Client: Which surface of the target does this nanobody cover? The target is a cold-shock protein from Pedobacter.

Target sequence: MRTGTILSFNKLAGVGILKDLNNQTIRFHTENTKLLPLRGDVVSFDIGFVNRSLVATNLKVVTKSISANI

Starting nanobody: EVQLVESGGGLVQPGGSLRLSCAASGRTSSDFIEAWFRQAPGQEREFVAGIVVFVELTLYADSVRGRFTNSRDNSKNTLYLQMNSLRAEDTAVYYCAAANVFEDTDPGSVESYKYWGQGTLVTVSS

Backbone model:
């Protein structure tokens, strides 16, 4: 289990990016989640692969952002 | 800069099939959504199908779901639209488009796409 902060989420396309604790960006998709994460949310996640690309999987919101702007 | 070139349009009978290609070159990215739009005479451009490159997740307009298949050959940077069971209402100029999916992009909105091809005409007629 890892922790990161949501940078972007496209709910219509079901994909986003997050930043891990080492400031590395990681792509994710929501086919395996029911979450609608917002920019600034802190999430837990696992590492997976799609088409030899590293992605975040099994996202769960740990801390909601206090600034829920779009 | 990204360049998109469509090909494969033509005349086909109702019920027929046609495969469109969109060759991409330049600064392409796995962060893109790549999409097909179409425009019939007197109509606005409408979303047909999209694919998010890094995950190959496909999106379809309801009017084409089950008949059209959007796919991608990553080694050739080429987007395909396989069109089956074609109908007269599918007659349109088909456009390939691309945008970064992480930059406030609405997949179905023309305004979200930065890069466009010149279009290829598909005519479905007896």
């Amino acid at each position: 289990m890892r922790t990161g902060t949501i940078l972007s989420f496209n709910k219509l396309a079901g994909v986003g990016i997050l930043k891990d604790l080492n400031n590395q960006t990681i792509r994710f998709h929501t086919e395996n989640t029911k979450l609608l994460p917002l920019r600034g949310d802190v999430v837990s996640f696992d590492i997976g692969f799609v088409n030899r690309s590293l992605v975040a999987t099994n996202l769960k919101v740990v801390t909601k952002s206090i600034s829920a702007n779009i | 800069e990204v360049q998109l070139v469509e090909s494969g349009g033509g005349l086909v009978q109702p019920g027929g099939s046609l495969r469109l290609s969109c060759a991409a070159s330049g600064r392409t990215s796995s962060d893109f959504i790549e999409a097909w739009f179409r425009q019939a005479p007197g109509q606005e451009r409408e979303f047909v199908a999209g694919i998010v490159v890094f995950v190959e997740l496909t999106l379809y307009a309801d009017s084409v779901r089950g008949r059209f298949t959007n796919s991608r050959d990553n080694s050739k940077n080429t987007l395909y639209l396989q069109m089956n069971s074609l109908r007269a209402e599918d007659t349109a100029v088909y456009y390939c488009a691309a945008a970064n999916v992480f930059e406030d992009t609405d997949p179905g909105s023309v305004e979200s796409y930065k890069y466009w091809g010149q279009g290829t005409l598909v005519t479905v007629s007896s």

Consultant: It covers a sheet face around target Val15, Ile17 and Arg27, plus neighbouring loops bearing Leu12 and Asn51. Every structure and binding effect here is computed, not measured. Numbering runs sequentially along each chain, without an antibody scheme, and each trial is compared with the baseline, the best design so far.

Client: What does V101L do?

Consultant: Binder Val101, in CDR3, rests against target Asn10 and Val15 and makes a backbone hydrogen bond to Asn10. Predicted binding is weaker with leucine. No reliable pose emerges, so I can only infer that the longer side chain fits poorly. Valine stays.

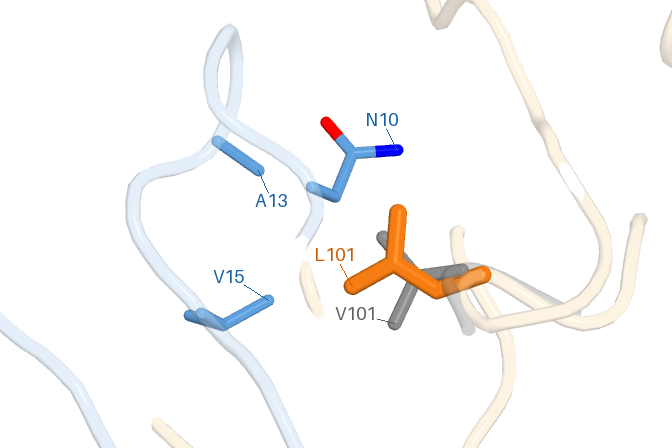
V101L beside target Asn10, Ala13 and Val15, with the old side chain gray, the new one orange and target residues blue. The close-ups each come from a single predicted structure, whose polar contacts are dashed; the text counts only contacts that most of the models share.

Client: And D31E+D106F?

Consultant: Asp31 in CDR1 forms a salt bridge with target Arg27, while Asp106 in CDR3 touches target Leu12. The modelled interaction gets weaker, and neither mutation is kept. The binder's placement is uncertain, and either change could be responsible.

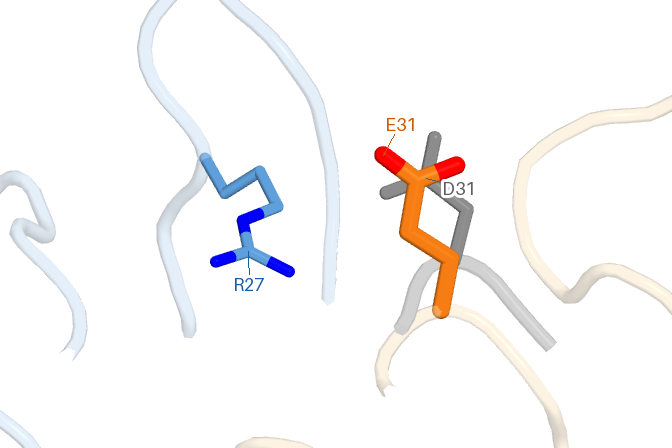
D31E beside target Arg27.

Client: How about S30P+L57K?

Consultant: Ser30 in CDR1 only grazes target Arg27, as Leu57 in CDR2 does target Ala13. Predicted binding is much stronger, and the pair enters the baseline. Pro30 now leans on Arg27, while Lys57 lies against Ala13 and hydrogen-bonds to the target backbone at Ala13 and Thr30. Binder Phe54 also reaches target Phe28. Turning marginal contacts into close ones probably helps, though the credit cannot be divided.

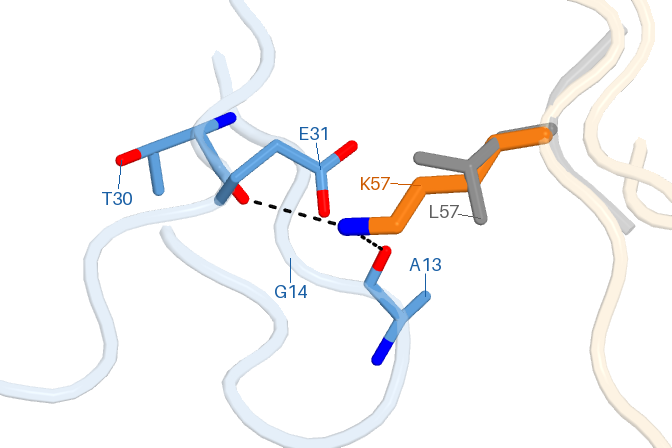
L57K with target Ala13, Gly14, Thr30 and Glu31.

Client: What happens with E56P?

Consultant: Glu56 in CDR2 touches target Asn51 and hydrogen-bonds to it. With proline, the modelled interaction gets much weaker. Pro56 meets target His29 and Val50, and binder Val53 and Asn74 bond to Asn51 instead. However, binder Lys57 loses target Ala13, and binder Phe54 loses target Phe28. Proline's constrained backbone may reshape the loop, so Glu56 stays.

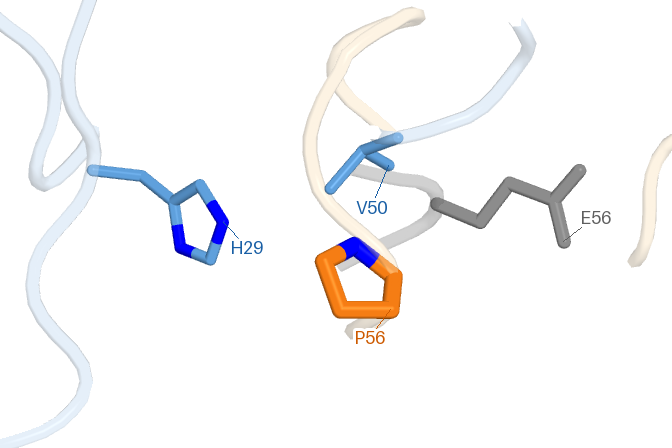
E56P near target His29 and Val50, with the old binder laid onto the new pose.

Client: What about F54L?

Consultant: Phe54 in CDR2 sits among target Val15, Arg27, Phe28 and Val55, with a backbone hydrogen bond to Asn51. Predicted binding is stronger, so leucine is carried forward. It keeps that bond and contacts target Arg27, Val50 and Val55. The binder's own Val55 gains target Val15 and Glu31, and its Val52 gains Ala13, although its Pro30 and Glu56 lose contacts. A smaller aliphatic side chain may let the loop settle better.

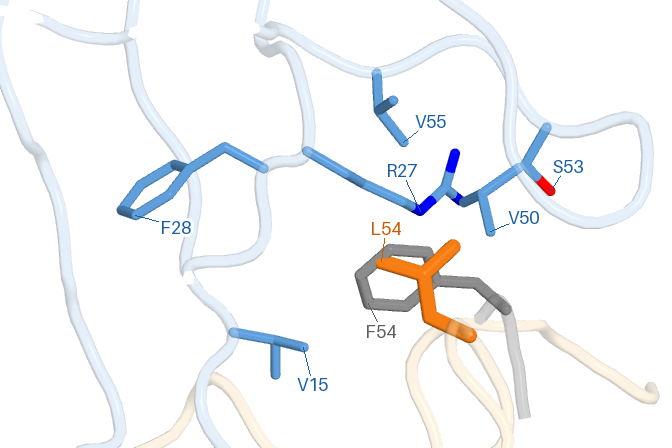
F54L among target Val15, Arg27, Phe28, Val50 and Val55.

Client: Where does F102D lead?

Consultant: Phe102 in CDR3 lies across target Val15, Gly16, Ile17 and Arg27. Predicted binding is far weaker with aspartate. That packing gives way to a backbone hydrogen bond to target Asn10, and a new salt bridge from binder Glu103 to target Arg39 does not compensate. A small charged group probably cannot cover this largely nonpolar patch, even with arginine nearby.

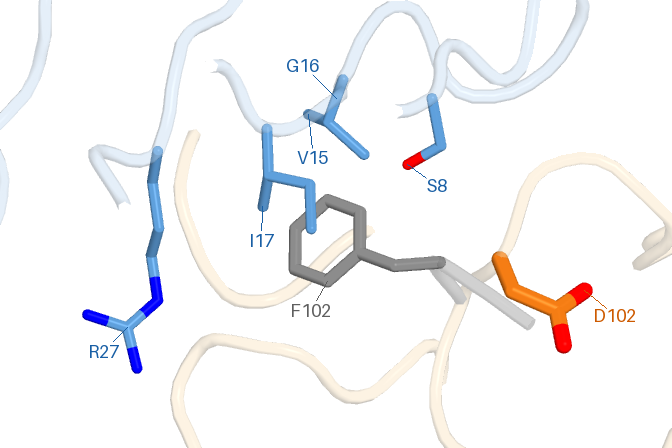
F102D against target Val15, Gly16, Ile17 and Arg27.

Client: And L59K?

Consultant: Leu59 in CDR2 just brushes target Leu12. The modelled interaction gets much weaker. Lys59 hydrogen-bonds to the backbone of Leu12, but binder Lys57 loses its own bond there, and binder Phe102 loses target Arg27. The two lysines may compete for one site, so an added hydrogen bond need not be a net gain.

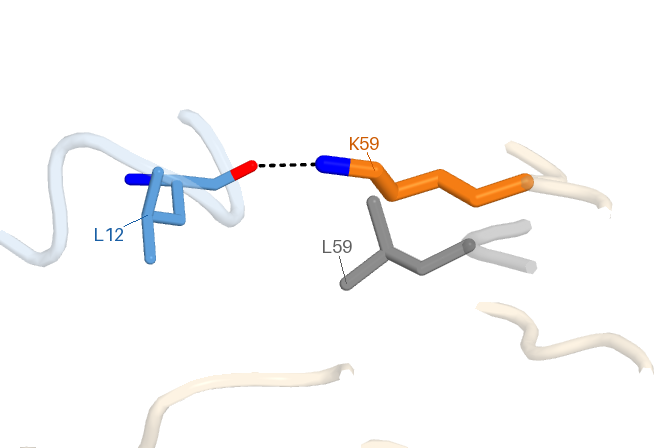
L59K beside target Leu12.

Client: What does L54H give?

Consultant: Binder Leu54 contacts target Arg27, Val50 and Val55, with its backbone bonded to Asn51. Here predicted binding is much weaker. There is no dependable pose to inspect, but a polar ring plausibly suits these valines less well than leucine does.

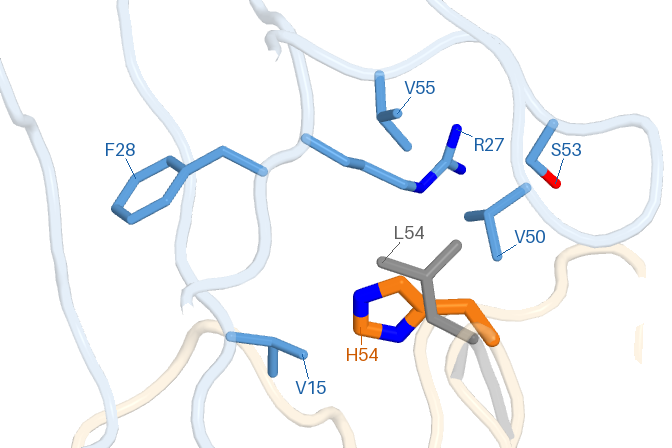
L54H near target Arg27, Val50 and Val55, with the variant laid onto the earlier design's pose.

Client: How does P107G fare?

Consultant: Pro107 in CDR3 rests on target Leu12. The modelled interaction gets far weaker. Glycine hardly reaches Leu12, although binder Leu59 now meets it, and binder Val55 loses target Glu31. Proline probably supplies both a nonpolar surface and loop stiffness.

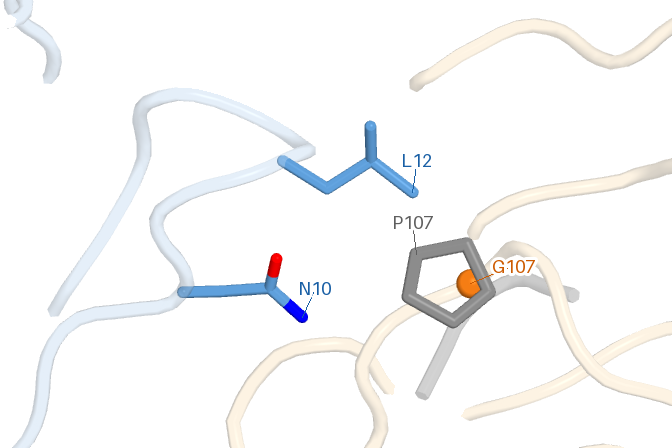
P107G with target Asn10 and Leu12.

Client: What about S29E+F102M?

Consultant: Ser29 in CDR1 skims target Arg27, and binder Phe102 covers target Val15, Gly16, Ile17 and Arg27. Predicted binding is much weaker for the pair. Glu29 finds no consistent partner, while Met102 makes a backbone hydrogen bond to target Asn10 without the ring's packing. Losing the ring is a plausible cause, but this trial does not isolate it.

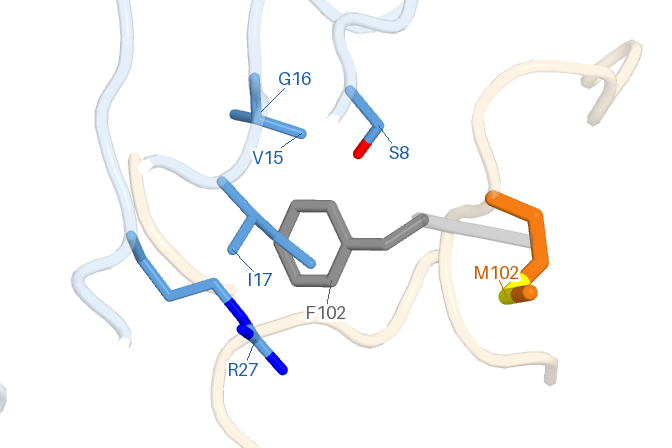
F102M against target Val15, Gly16, Ile17 and Arg27.

Client: And T105H?

Consultant: Thr105 in CDR3 makes a backbone hydrogen bond to target Asn10. With histidine, the modelled interaction gets weaker. The bond survives, and binder Val55 trades target Glu31 for Val50. These contacts do not clearly explain the result.

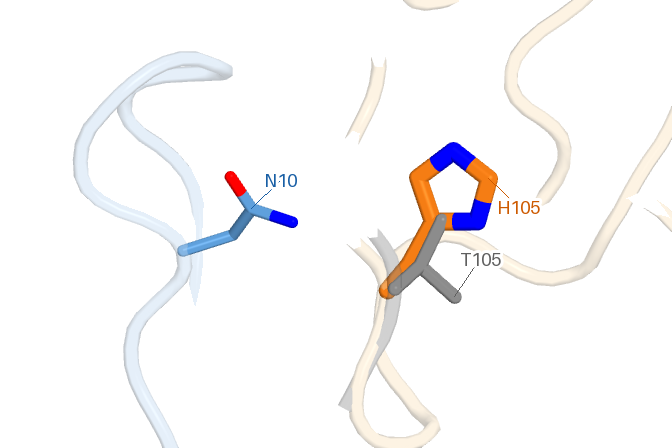
T105H beside target Asn10.

Client: What comes of P30D+L54F?

Consultant: In the baseline, Pro30 lightly touches target Arg27 and Ser53, while Leu54 contacts target Arg27, Val50, Asn51 and Val55. Predicted binding is far weaker. Asp30 gains a salt bridge to Arg27, but Phe54 lacks the Val50 contact and the Asn51 bond, and binder Val55 loses target Val15 and Glu31. That fits the earlier preference for leucine, though removing proline may matter too.

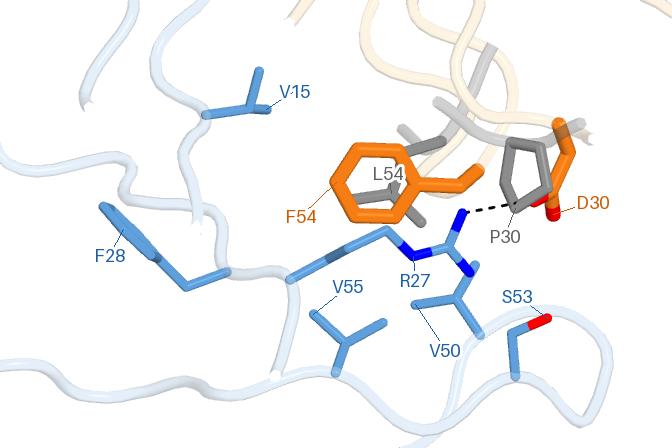
P30D+L54F with target Val15, Arg27, Val50, Ser53 and Val55.

Client: How about V53I+P107G?

Consultant: Val53 in CDR2 has only glancing contact with target Asn51, and binder Pro107 sits on target Leu12. The modelled interaction gets much weaker. Ile53 remains peripheral, Gly107 makes little contact, and binder Thr105 loses its bond to target Asn10. Since P107G alone has a similar effect, isoleucine evidently fails to rescue it; its own contribution is unknown.

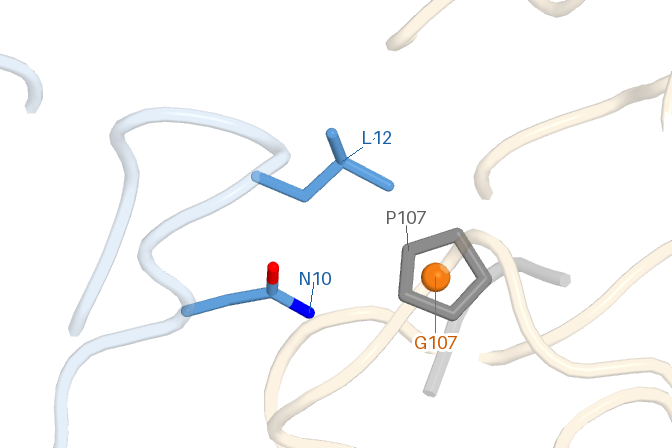
The P107G mutation near target Asn10 and Leu12.

Client: What does V55I do?

Consultant: Binder Val55, in CDR2, touches target Val15, His29 and Glu31. Predicted binding is stronger, and isoleucine joins S30P, L57K and F54L in the baseline. It keeps those contacts and adds target Val50, while binder Lys57 settles against Glu31. The extra carbon probably fills a little spare room while preserving valine's branched shape.

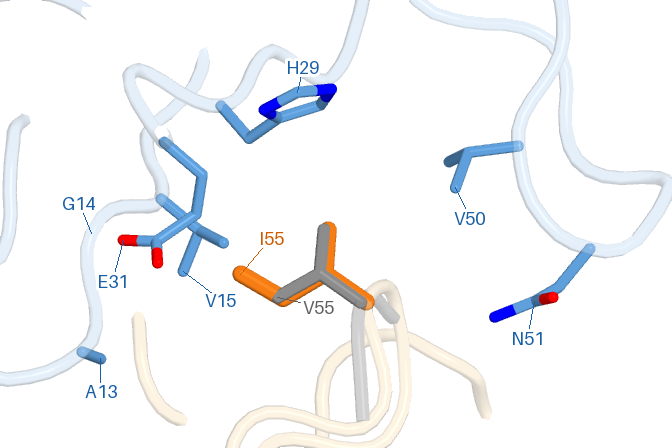
V55I among target Val15, His29, Glu31 and Val50.

Client: And L54W?

Consultant: Binder Leu54 now lies against target Val15, Arg27, Val50 and Val55, still bonded to Asn51. With tryptophan, the modelled interaction gets far weaker. The ring additionally reaches target Phe28 and His29, but binder Ile55 loses target Glu31 and Val50, and binder Lys57 shifts its hydrogen bond from target Leu12 to Ala13. The bulk seems to gain contacts at its neighbours' expense.

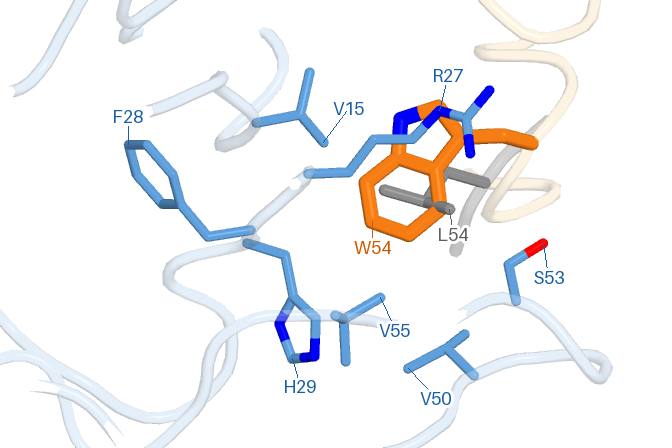
L54W among target Val15, Arg27, Phe28, His29, Val50 and Val55.

Client: What happens with F102I+D106S?

Consultant: Binder Phe102 spans target Val15, Gly16, Ile17 and Arg27, while binder Asp106 only grazes target Leu12. Predicted binding is much weaker. Ile102 makes a backbone hydrogen bond to target Ser8 but loses Val15 and Arg27, and Ser106 has no lasting contact. Isoleucine may cover too little of the patch, although the serine could also contribute.

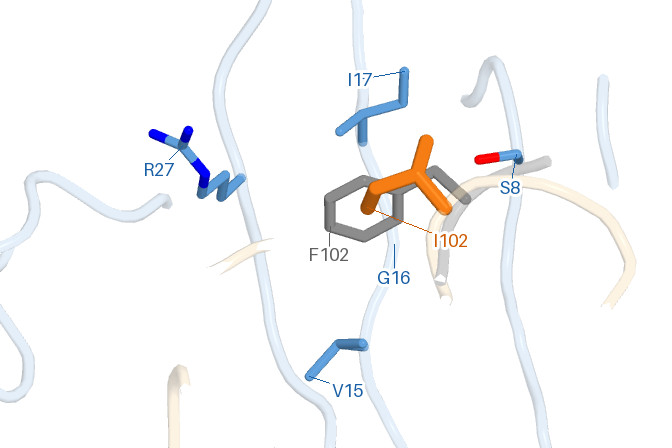
F102I with target Ser8, Val15, Gly16, Ile17 and Arg27.

Client: Which design comes out best overall?

Consultant: The one carrying S30P+F54L+V55I+L57K. Its predicted binding is much stronger than the starting nanobody's, and its interface is modelled with confidence.

Its sequence: EVQLVESGGGLVQPGGSLRLSCAASGRTSPDFIEAWFRQAPGQEREFVAGIVVLIEKTLYADSVRGRFTNSRDNSKNTLYLQMNSLRAEDTAVYYCAAANVFEDTDPGSVESYKYWGQGTLVTVSS

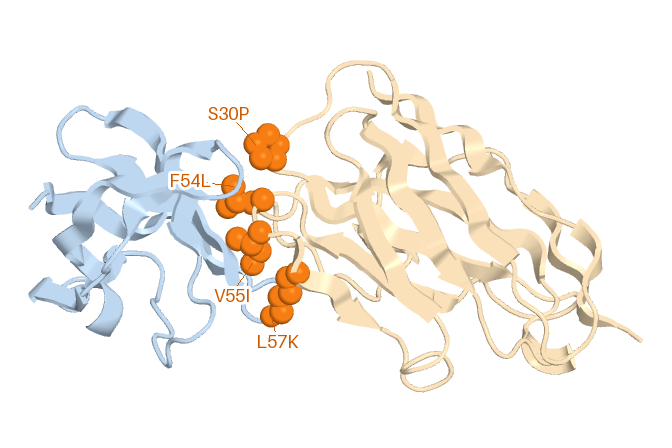
The whole final complex, with the target pale blue, the binder pale orange and side chains that differ from the start as orange spheres.

Client: So what does this target want from a binder?

Consultant: The predictions favor closely fitted nonpolar side chains around target Val15. In CDR2, that means leucine at 54 and isoleucine at 55, supported by Val52. Lysine at 57, introduced together with Pro30, bonds to the target backbone and forms a salt bridge with target Glu31.

In CDR3, they favor phenylalanine at 102 over target Gly16 and Ile17, and proline at 107 against target Leu12. Binder Val101 and Thr105 hold target Asn10 through backbone hydrogen bonds, while binder Asp31 pairs with target Arg27.

They disfavor rings at binder position 54, proline at 56, lysine at 59, leucine at 101, histidine at 105 and glycine at 107, along with every tested design lacking Phe102. Above all, they favor mutations that add contact while leaving the main neighbouring contacts in place.